Biochemist: The target is an HNH domain-containing protein.

Its sequence: MPFASTTIRDRRRAEVRRRDGDAPCALQITADCQALGGEIDYDARPPHPRSFTVDHIVSSDEALRLGWSQAEADALDNCQAACRQCNRAKSSGAKPVDPIRVSYVNPRFI

The starting antibody Fv: VH: QVQLVQSGAEVKKPGASVKVSCKASGYTFTDYDIHWVRQAPGQGLEWMGYIIPGTDDPKYNEKFRGKATMTSDTSASTAYMELSSLRSDDTAVYYCARSSDDYLYFDYWGQGTTVTVSS VL: DIVMTQSPSTLSASVGDRVTITCKASQDIDNFLAWYQQKPGKAPKLLISDASTLQSGVPSRFSGSGSGTEFTLTISSLQPDDFATYFCQQEWDAPLTFGQGTKLEIK

Structure prediction before any mutation:
């Protein structure tokens, strides 16, 4: 799990939605997501591929490699909205199918 | 160390109900979701739904809506599934299993509870 | 519902054989696929997640591959402990669905 606890993750989830509204997926890694313009179903839950997840901009593993504390990795400034499909793709090292079409691409993806 | 321990086998008559328990240990119960999966004799696996512990909002496979009722008791680290209006084709082994909220594959399973419905 | 179809339904093999089990999805599920091993009277055991990620404690002779609609589980050199039934499972969308199973028997 990328967050220190589910309590922290759930708080960040609420904070990201409050900060950004119903923003589209910030990752848009997959062709499916790009074709939908980053659509997130904010009321859906997993396994729905368009369900709302909270993504670490700098992944927890990468943050630890860079010497960040877990608290720094979990900070709201390091959190953004992503669809389930793209959040999973980022965790596996996937890169965007068309990176010019995404609003954000983590350069540390494999 | 993670363990899911289910209640014992049940023999029921048609029309009865049964409540199966699944007690979790070795991890923080509210950090993972609890799913229920059934396996009829000689058959494959069939997903029934899940509950997020501590919420009143289980999600069911449509096939089991009205048949199964999923609940949890976070103070006892225990999930429950009740099956109502039992029929002979409800005879199966019922498993509980856990997943994370984003990764819906099951890393730990209960030992299974055999429910036999015979007239 | 996403239908998962395994082949073959039964496979006879000898210790030392390389075996391959195939799982086909009725639609593109990306890499949202897990493999399980089940022995008689026991709960399934997770072997592989994300189509190819080997779970901790699972012997390295097990491997998974594929994405989209076609996936394989391979055992590179079959051992006596590997005779069991194998299931694939998609976690792309609800309802979660399993393949019908592949029974691996000693020849």
């Amino acid at each position: 799990m990328p967050f220190a606890s589910t309590t922290i993750r759930d708080r960040r989830r609420a904070e990201v939605r409050r900060r950004d509204g119903d923003a589209p997926c910030a990752l848009q890694i997959t062709a499916d997501c790009q074709a939908l313009g980053g659509e997130i179903d904010y009321d859906a839950r997993p396994p729905h591929p368009r369900s709302f997840t909270v993504d670490h901009i700098v992944s927890s593993d990468e943050a630890l490699r860079l010497g960040w504390s877990q608290a720094e990795a979990d900070a709201l400034d390091n959190c953004q909205a992503a669809c389930r499909q793209c959040n999973r793709a980022k965790s596996s090292g996937a890169k965007p199918v068309d990176p010019i079409r995404v609003s954000y691409v983590n350069p540390r993806f494999i | 160390q993670v363990q899911l321990v289910q209640s014992g086998a049940e023999v029921k008559k048609p029309g009865a109900s049964v409540k199966v328990s699944c007690k979790a240990s070795g991890y923080t119960f509210t950090d993972y979701d609890i799913h229920w999966v059934r396996q009829a004799p000689g058959q494959g696996l069939e997903w029934m739904g899940y509950i997020i512990p501590g919420t009143d909002d289980p999600k069911y496979n449509e096939k089991f809506r009205g048949k199964a009722t999923m609940t949890s008791d976070t103070s006892a680290s225990t999930a429950y599934m009740e099956l109502s209006s039992l029929r002979s084709d409800d005879t199966a082994v019922y498993y509980c299993a856990r997943s994370s909220d984003d990764y819906l594959y099951f890393d730990y399973w209960g030992q299974g509870t055999t429910v036999t419905v015979s007239s | 519902d996403i239908v998962m179809t395994q082949s073959p339904s039964t496979l006879s093999a000898s210790v030392g054989d390389r075996v391959t089990i195939t799982c086909k999805a009725s639609q593109d599920i990306d890499n949202f696929l897990a493999w399980y091993q089940q022995k008689p009277g026991k709960a399934p055991k997770l072997l592989i997640s994300d189509a190819s990620t080997l779970q901790s404690g699972v012997p390295s002779r097990f491997s998974g591959s594929g994405s989209g609609t076609e996936f394989t589980l391979t055992i590179s050199s079959l051992q006596p402990d590997d005779f069991a039934t194998y299931f694939c499972q998609q976690e792309w969308d609800a309802p979660l669905t399993f393949g019908q199973g592949t029974k691996l028997e000693i020849k």

Structural biologist: Every structure and binding outcome here is a computed prediction, and none has been measured.

Biochemist: Numbering sequentially along each chain, the first change is VH L104F, where the CDR-H3 leucine rests against target P46 and P47. Evaluate its effect on affinity.

Structural biologist: Predicted affinity increases, and the change enters the working design. Phenylalanine lies against the same two prolines. Aromatic faces pair well with proline rings, so it probably covers this loop better.

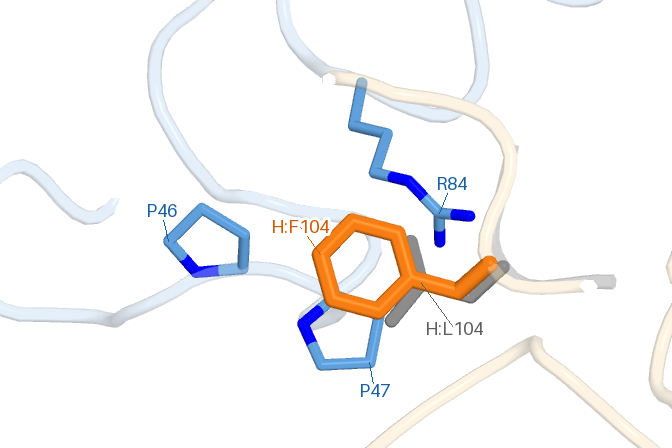
VH L104F, with the old side chain gray, the new one orange, and target P46, P47 and R84 blue. Here and below, any dashes link polar atoms that lie close in one sampled model; the discussion ignores those that don't recur across predictions.

Biochemist: VL D93, in CDR-L3, touches target H48 and P49. What happens to binding with D93L?

Structural biologist: Modelled binding stays about level, so aspartate remains. Leucine keeps the contact with target H48 but leaves P49. A hydrophobic side chain seems to find little extra to grip here.

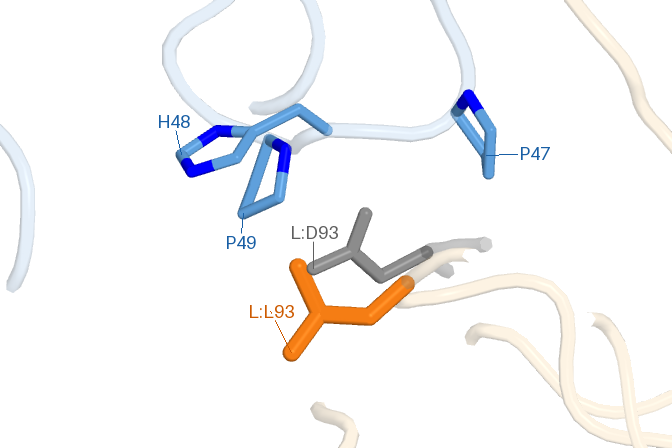
VL D93L beside target P47, H48 and P49.

Biochemist: Next door, VL W92 contacts target P49 and Q85, and its backbone hydrogen-bonds to R84. Tell me plainly whether W92F helps or harms.

Structural biologist: It helps predicted binding greatly and joins the working design. Phenylalanine preserves those contacts, while VL D30 settles against target Q85 and VH D101 comes near the like-charged target D10. The smaller ring may fit more comfortably, though the contacts hardly explain so large a gain.

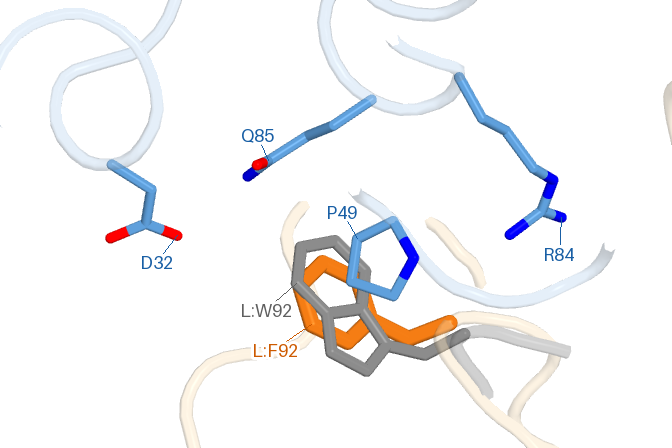
VL W92F with target D32, P49, R84 and Q85.

Biochemist: VH D101, in CDR-H3, forms salt bridges with target R9 and R13 but sits near D10. True or false: D101R makes a weaker binder.

Structural biologist: False, it is predicted to be stronger, and the change is kept. Arginine forms a salt bridge with target D10 and lies against R9 despite their shared charge. VH D31 now bonds to target T6 through its backbone instead of its side chain, and VH D102 loses a backbone hydrogen bond to target R88. Turning repulsion from target D10 into attraction may outweigh the losses.

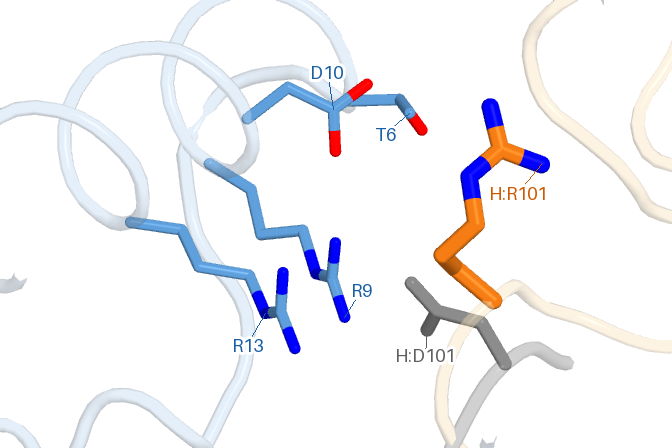
VH D101R among target T6, R9, D10 and R13.

Biochemist: VH D31, in CDR-H1, leans on target T6 as well as making that backbone bond. How would D31E change engagement?

Structural biologist: Computed engagement is essentially unchanged, so aspartate stays. Glutamate retains both contacts and adds hydrogen bonds to target T6 and T7, while VH R101 also reaches T6. The new bonds may only repay the cost of ordering a longer side chain and displacing water.

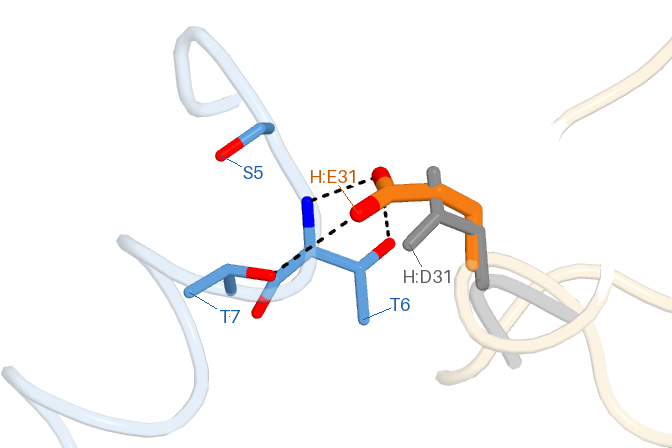
VH D31E alongside target S5, T6 and T7.

Biochemist: Take that same aspartate against target T6, and evaluate the effect of VH D31I on affinity.

Structural biologist: Expected affinity decreases, and the change is dropped. Isoleucine still touches target T6, but the backbone hydrogen bond disappears. Both acidic residues support that bond, so it, or their polarity, may be what matters.

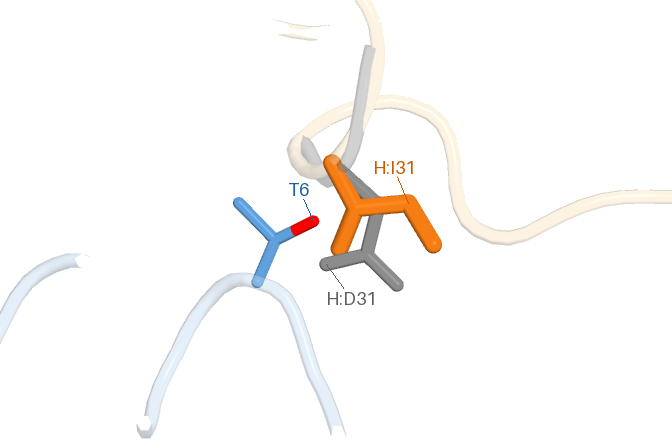
VH D31I next to target T6.

Biochemist: VL A94, in CDR-L3, sits against target P47. What happens to binding with A94W?

Structural biologist: Binding is predicted to deteriorate sharply, so alanine stays. Tryptophan still meets target P47, and VH D31 gains a hydrogen bond to target T6, but VL F92 loses its backbone bond to target R84. The bulky ring probably nudges CDR-L3 out of position.

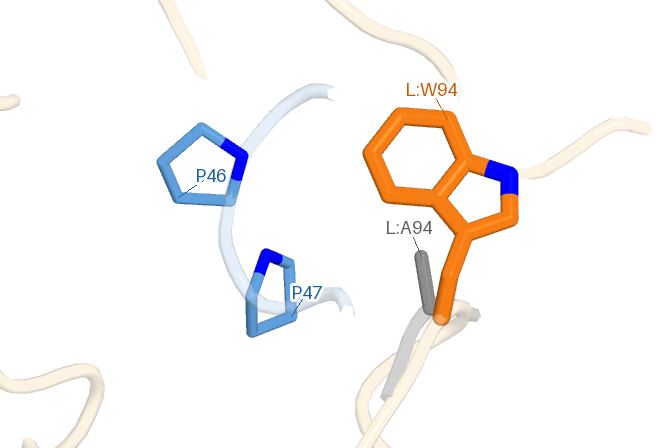
VL A94W beside target P46 and P47.

Biochemist: VL F92 touches target P49 and Q85 and bonds to R84 through its backbone. Plainly, does going back with F92W help or harm?

Structural biologist: It harms predicted binding badly, and phenylalanine is retained. Tryptophan keeps target P49 and Q85 but loses the R84 bond. VL N31 also loses a hydrogen bond to target S92, while VH D31 gains one to target T6. Tryptophan did make the R84 bond in an earlier round, so excess bulk is a likelier common explanation than that bond alone.

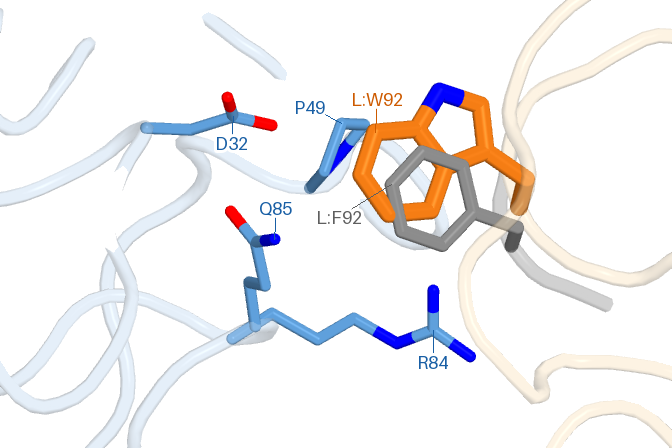
VL F92W with target D32, P49, R84 and Q85.

Biochemist: VL L96, further along CDR-L3, only grazes target P47. True or false: L96F weakens binding.

Structural biologist: True, it is predicted to be far weaker, and leucine stays. The complex cannot be placed reliably, so there are no new contacts to trust. Perhaps there is no room for a rigid ring here.

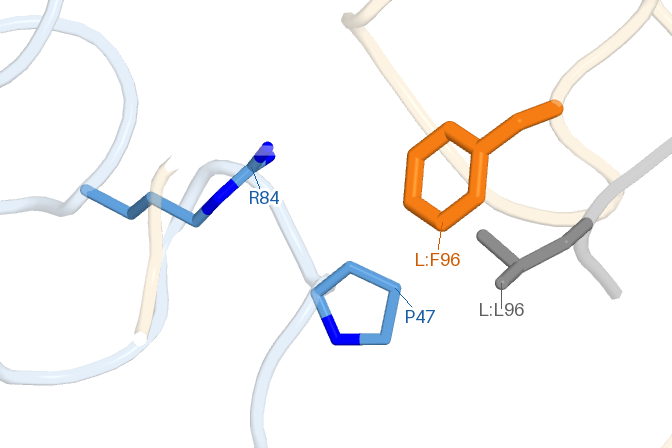
VL L96F near target P47 and R84.

Biochemist: Return to VL F92, with its ring against target P49 and Q85 and its backbone bonded to R84. How would F92L change engagement?

Structural biologist: It greatly weakens modelled engagement and is set aside. Leucine keeps target P49 and the R84 bond but loses Q85. Hydrogen bonds rearrange elsewhere, VH R101 loses its salt bridge to target D10, and VL F32 comes off target R84. With leucine and tryptophan both faring poorly, this site seems to suit a single aromatic ring.

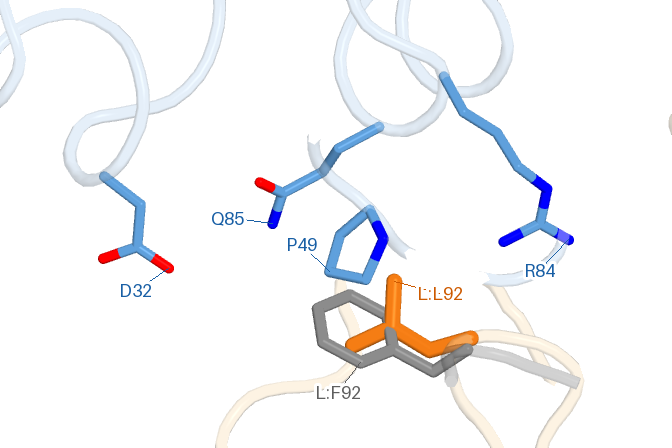
VL F92L among target D32, P49, R84 and Q85.

Biochemist: Evaluate the effect on affinity of VL L96W, again replacing the leucine that brushes target P47.

Structural biologist: Predicted affinity falls steeply, so the working design stands. Again no dependable binding arrangement emerges. Both aromatics point to a size limit, perhaps because this position usually lies where VH and VL meet. A residue with little target contact is not necessarily free to change.

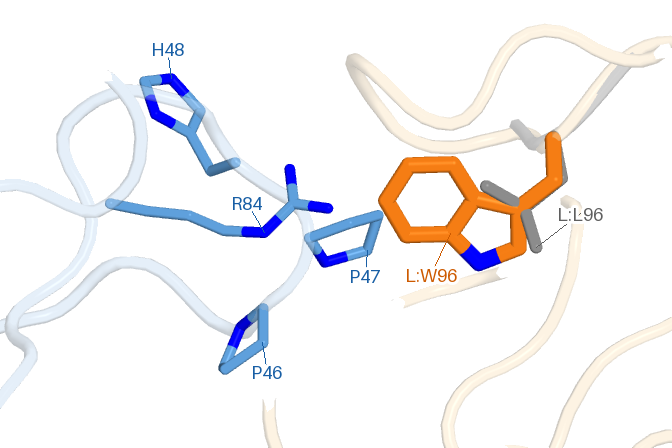
VL L96W laid onto the earlier design's pose, with target P46, P47, H48 and R84.

Biochemist: VH Y103, in CDR-H3, lies against target R88. What happens to binding with Y103W?

Structural biologist: Binding is expected to stay level, and tyrosine remains. Tryptophan touches target R84 and N87 as well as R88, which VL N31 now contacts too. VH D102 gains a backbone bond to target R84 as VL F92 loses its own. The wider footprint may amount to trading one interaction for another.

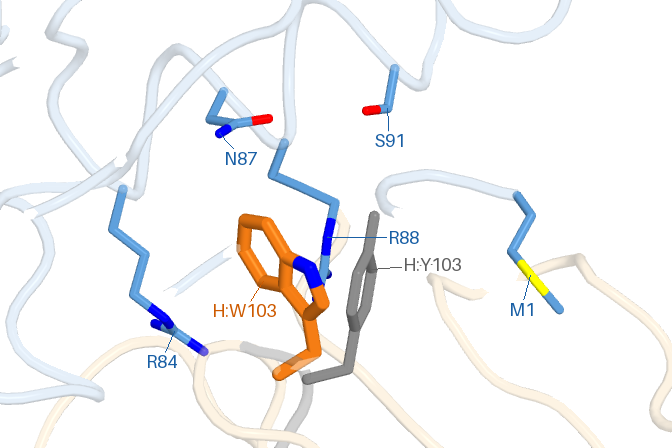
VH Y103W with target M1, R84, N87, R88 and S91.

Biochemist: VH F104 covers target P46 and P47. Tell me plainly whether F104E helps or harms.

Structural biologist: It harms computed binding severely and is not kept. Glutamate touches only target P47, and target R45 exchanges a hydrogen bond with VH Y50 for one with the VH P58 backbone. Proline rings offer a carboxylate no partner, so putting charge against them is probably costly.

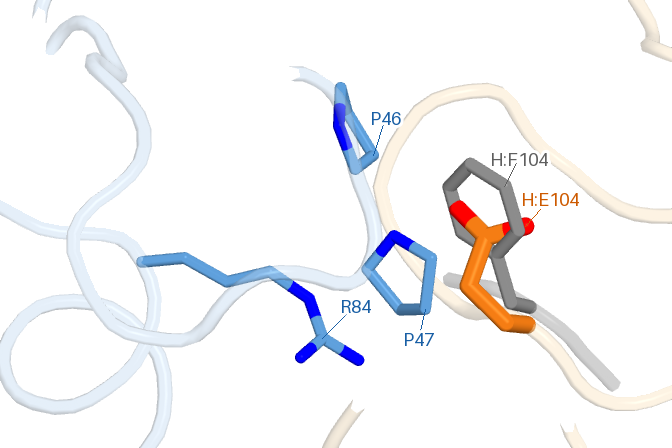
VH F104E beside target P46, P47 and R84.

Biochemist: VH D57, in CDR-H2, holds target R45 with a salt bridge and a backbone hydrogen bond. True or false: D57P makes a weaker binder.

Structural biologist: False; predicted binding barely shifts, and aspartate stays. Proline preserves the backbone bond, although target R45 loses both the salt bridge and its hydrogen bond with VH Y50. That suggests the main chain matters more here than the charge.

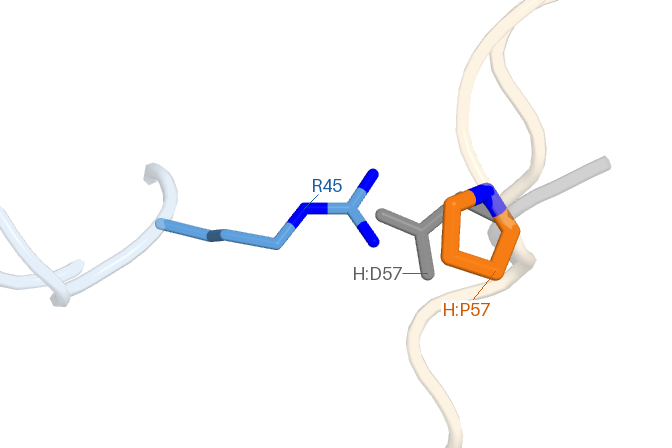
VH D57P next to target R45.

Biochemist: Back at the ring over target P46 and P47, how would VH F104I change engagement?

Structural biologist: It weakens predicted engagement a great deal, so phenylalanine stays. Isoleucine leaves target P46 and only skims P47 and R84. Despite some gains elsewhere, VH D31, VL N31 and VL F92 all lose hydrogen bonds to the target. Being hydrophobic seems insufficient: leucine and phenylalanine span both prolines, whereas isoleucine and glutamate do not.

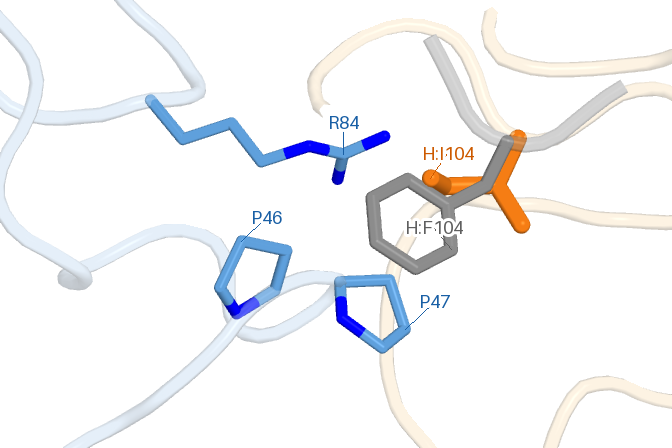
VH F104I with target P46, P47 and R84.

Biochemist: Evaluate the effect on affinity of VH Y103D, replacing the tyrosine that rests on target R88.

Structural biologist: There is no discernible effect on predicted affinity, and tyrosine is retained. Aspartate forms a salt bridge with target R88, while other binder residues pick up contacts with target H48, R84 and Q85. Charge pairing apparently substitutes for an aromatic face against the arginine.

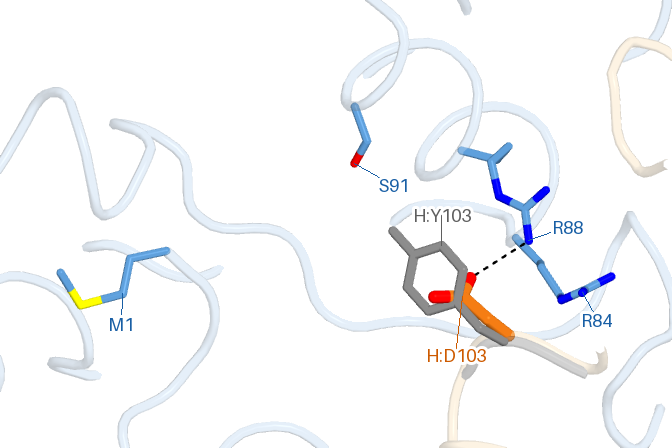
VH Y103D among target M1, R84, R88 and S91.

Biochemist: For that same tyrosine on target R88, does VH Y103V help or harm?

Structural biologist: It harms modelled binding and is dropped. Valine scarcely reaches target R88, and hydrogen bonds from VH D31 to target T6 and from VH Y50 to target R45 disappear. With neither a ring nor a negative charge, it probably has no good way to hold the arginine.

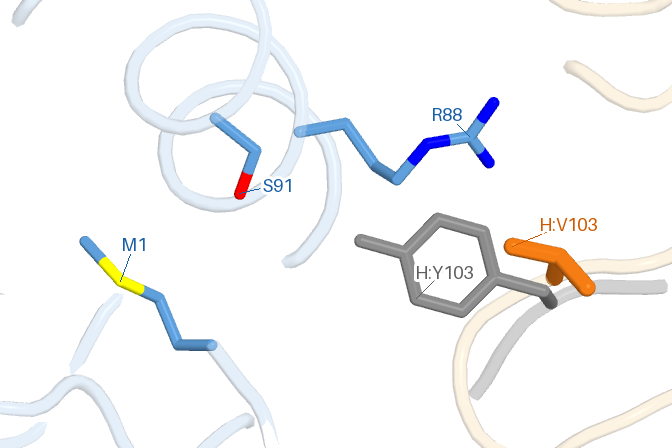
VH Y103V near target M1, R88 and S91.

Biochemist: VL D50, in CDR-L2, forms a salt bridge with target R88. Plainly, does D50W help or harm?

Structural biologist: It harms predicted binding, so aspartate stays. Tryptophan lies against target R88 and S91, but the added surface apparently cannot replace the lost charge pair, even though VH R101 is no longer close to the like-charged target R9.

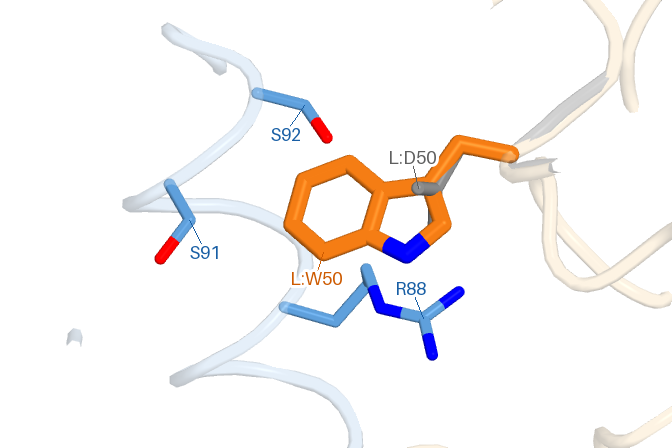
VL D50W beside target R88, S91 and S92.

Biochemist: Which design comes out best overall?

Structural biologist: The one carrying VH L104F, VH D101R and VL W92F. It is predicted to bind far better than the starting design, with a confidently modelled interface.

Its sequence: VH: QVQLVQSGAEVKKPGASVKVSCKASGYTFTDYDIHWVRQAPGQGLEWMGYIIPGTDDPKYNEKFRGKATMTSDTSASTAYMELSSLRSDDTAVYYCARSSRDYFYFDYWGQGTTVTVSS VL: DIVMTQSPSTLSASVGDRVTITCKASQDIDNFLAWYQQKPGKAPKLLISDASTLQSGVPSRFSGSGSGTEFTLTISSLQPDDFATYFCQQEFDAPLTFGQGTKLEIK

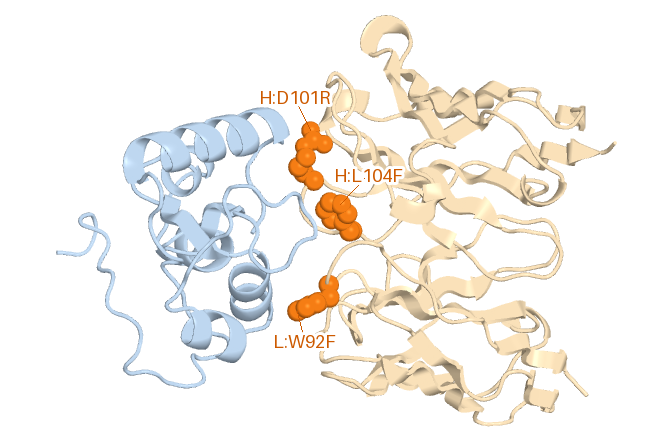
The whole final complex, with the target pale blue, the binder pale orange, and the side chains that differ from the start as orange spheres.

Biochemist: So what does this target want from a binder?

Structural biologist: The predictions favor closely fitted rings on the target's proline-rich loop: phenylalanine at VH 104 across target P46 and P47, and phenylalanine at VL 92 against target P49 and Q85. Nearby, they favor keeping VL A94 small and VL L96 aliphatic.

On the target's helices, they favor matched charges. VL D50 pairs with target R88, and VH R101 with target D10. VL E91 pairs with target R84 and R88, and VH D102 with target R9, though no round tests either. VH 103 can meet target R88 with an aromatic ring or an aspartate. At VH 31 and VH 57, the tolerated changes preserve backbone hydrogen bonds to target T6 and R45, respectively.

They argue most strongly against tryptophan or leucine at VL 92, large rings at VL 94 or 96, and glutamate or isoleucine at VH 104. Isoleucine at VH 31, valine at VH 103 and tryptophan at VL 50 are also disfavored. Overall, predicted binding seems to depend more on side-chain shape and well-placed charge than on simply adding contacts.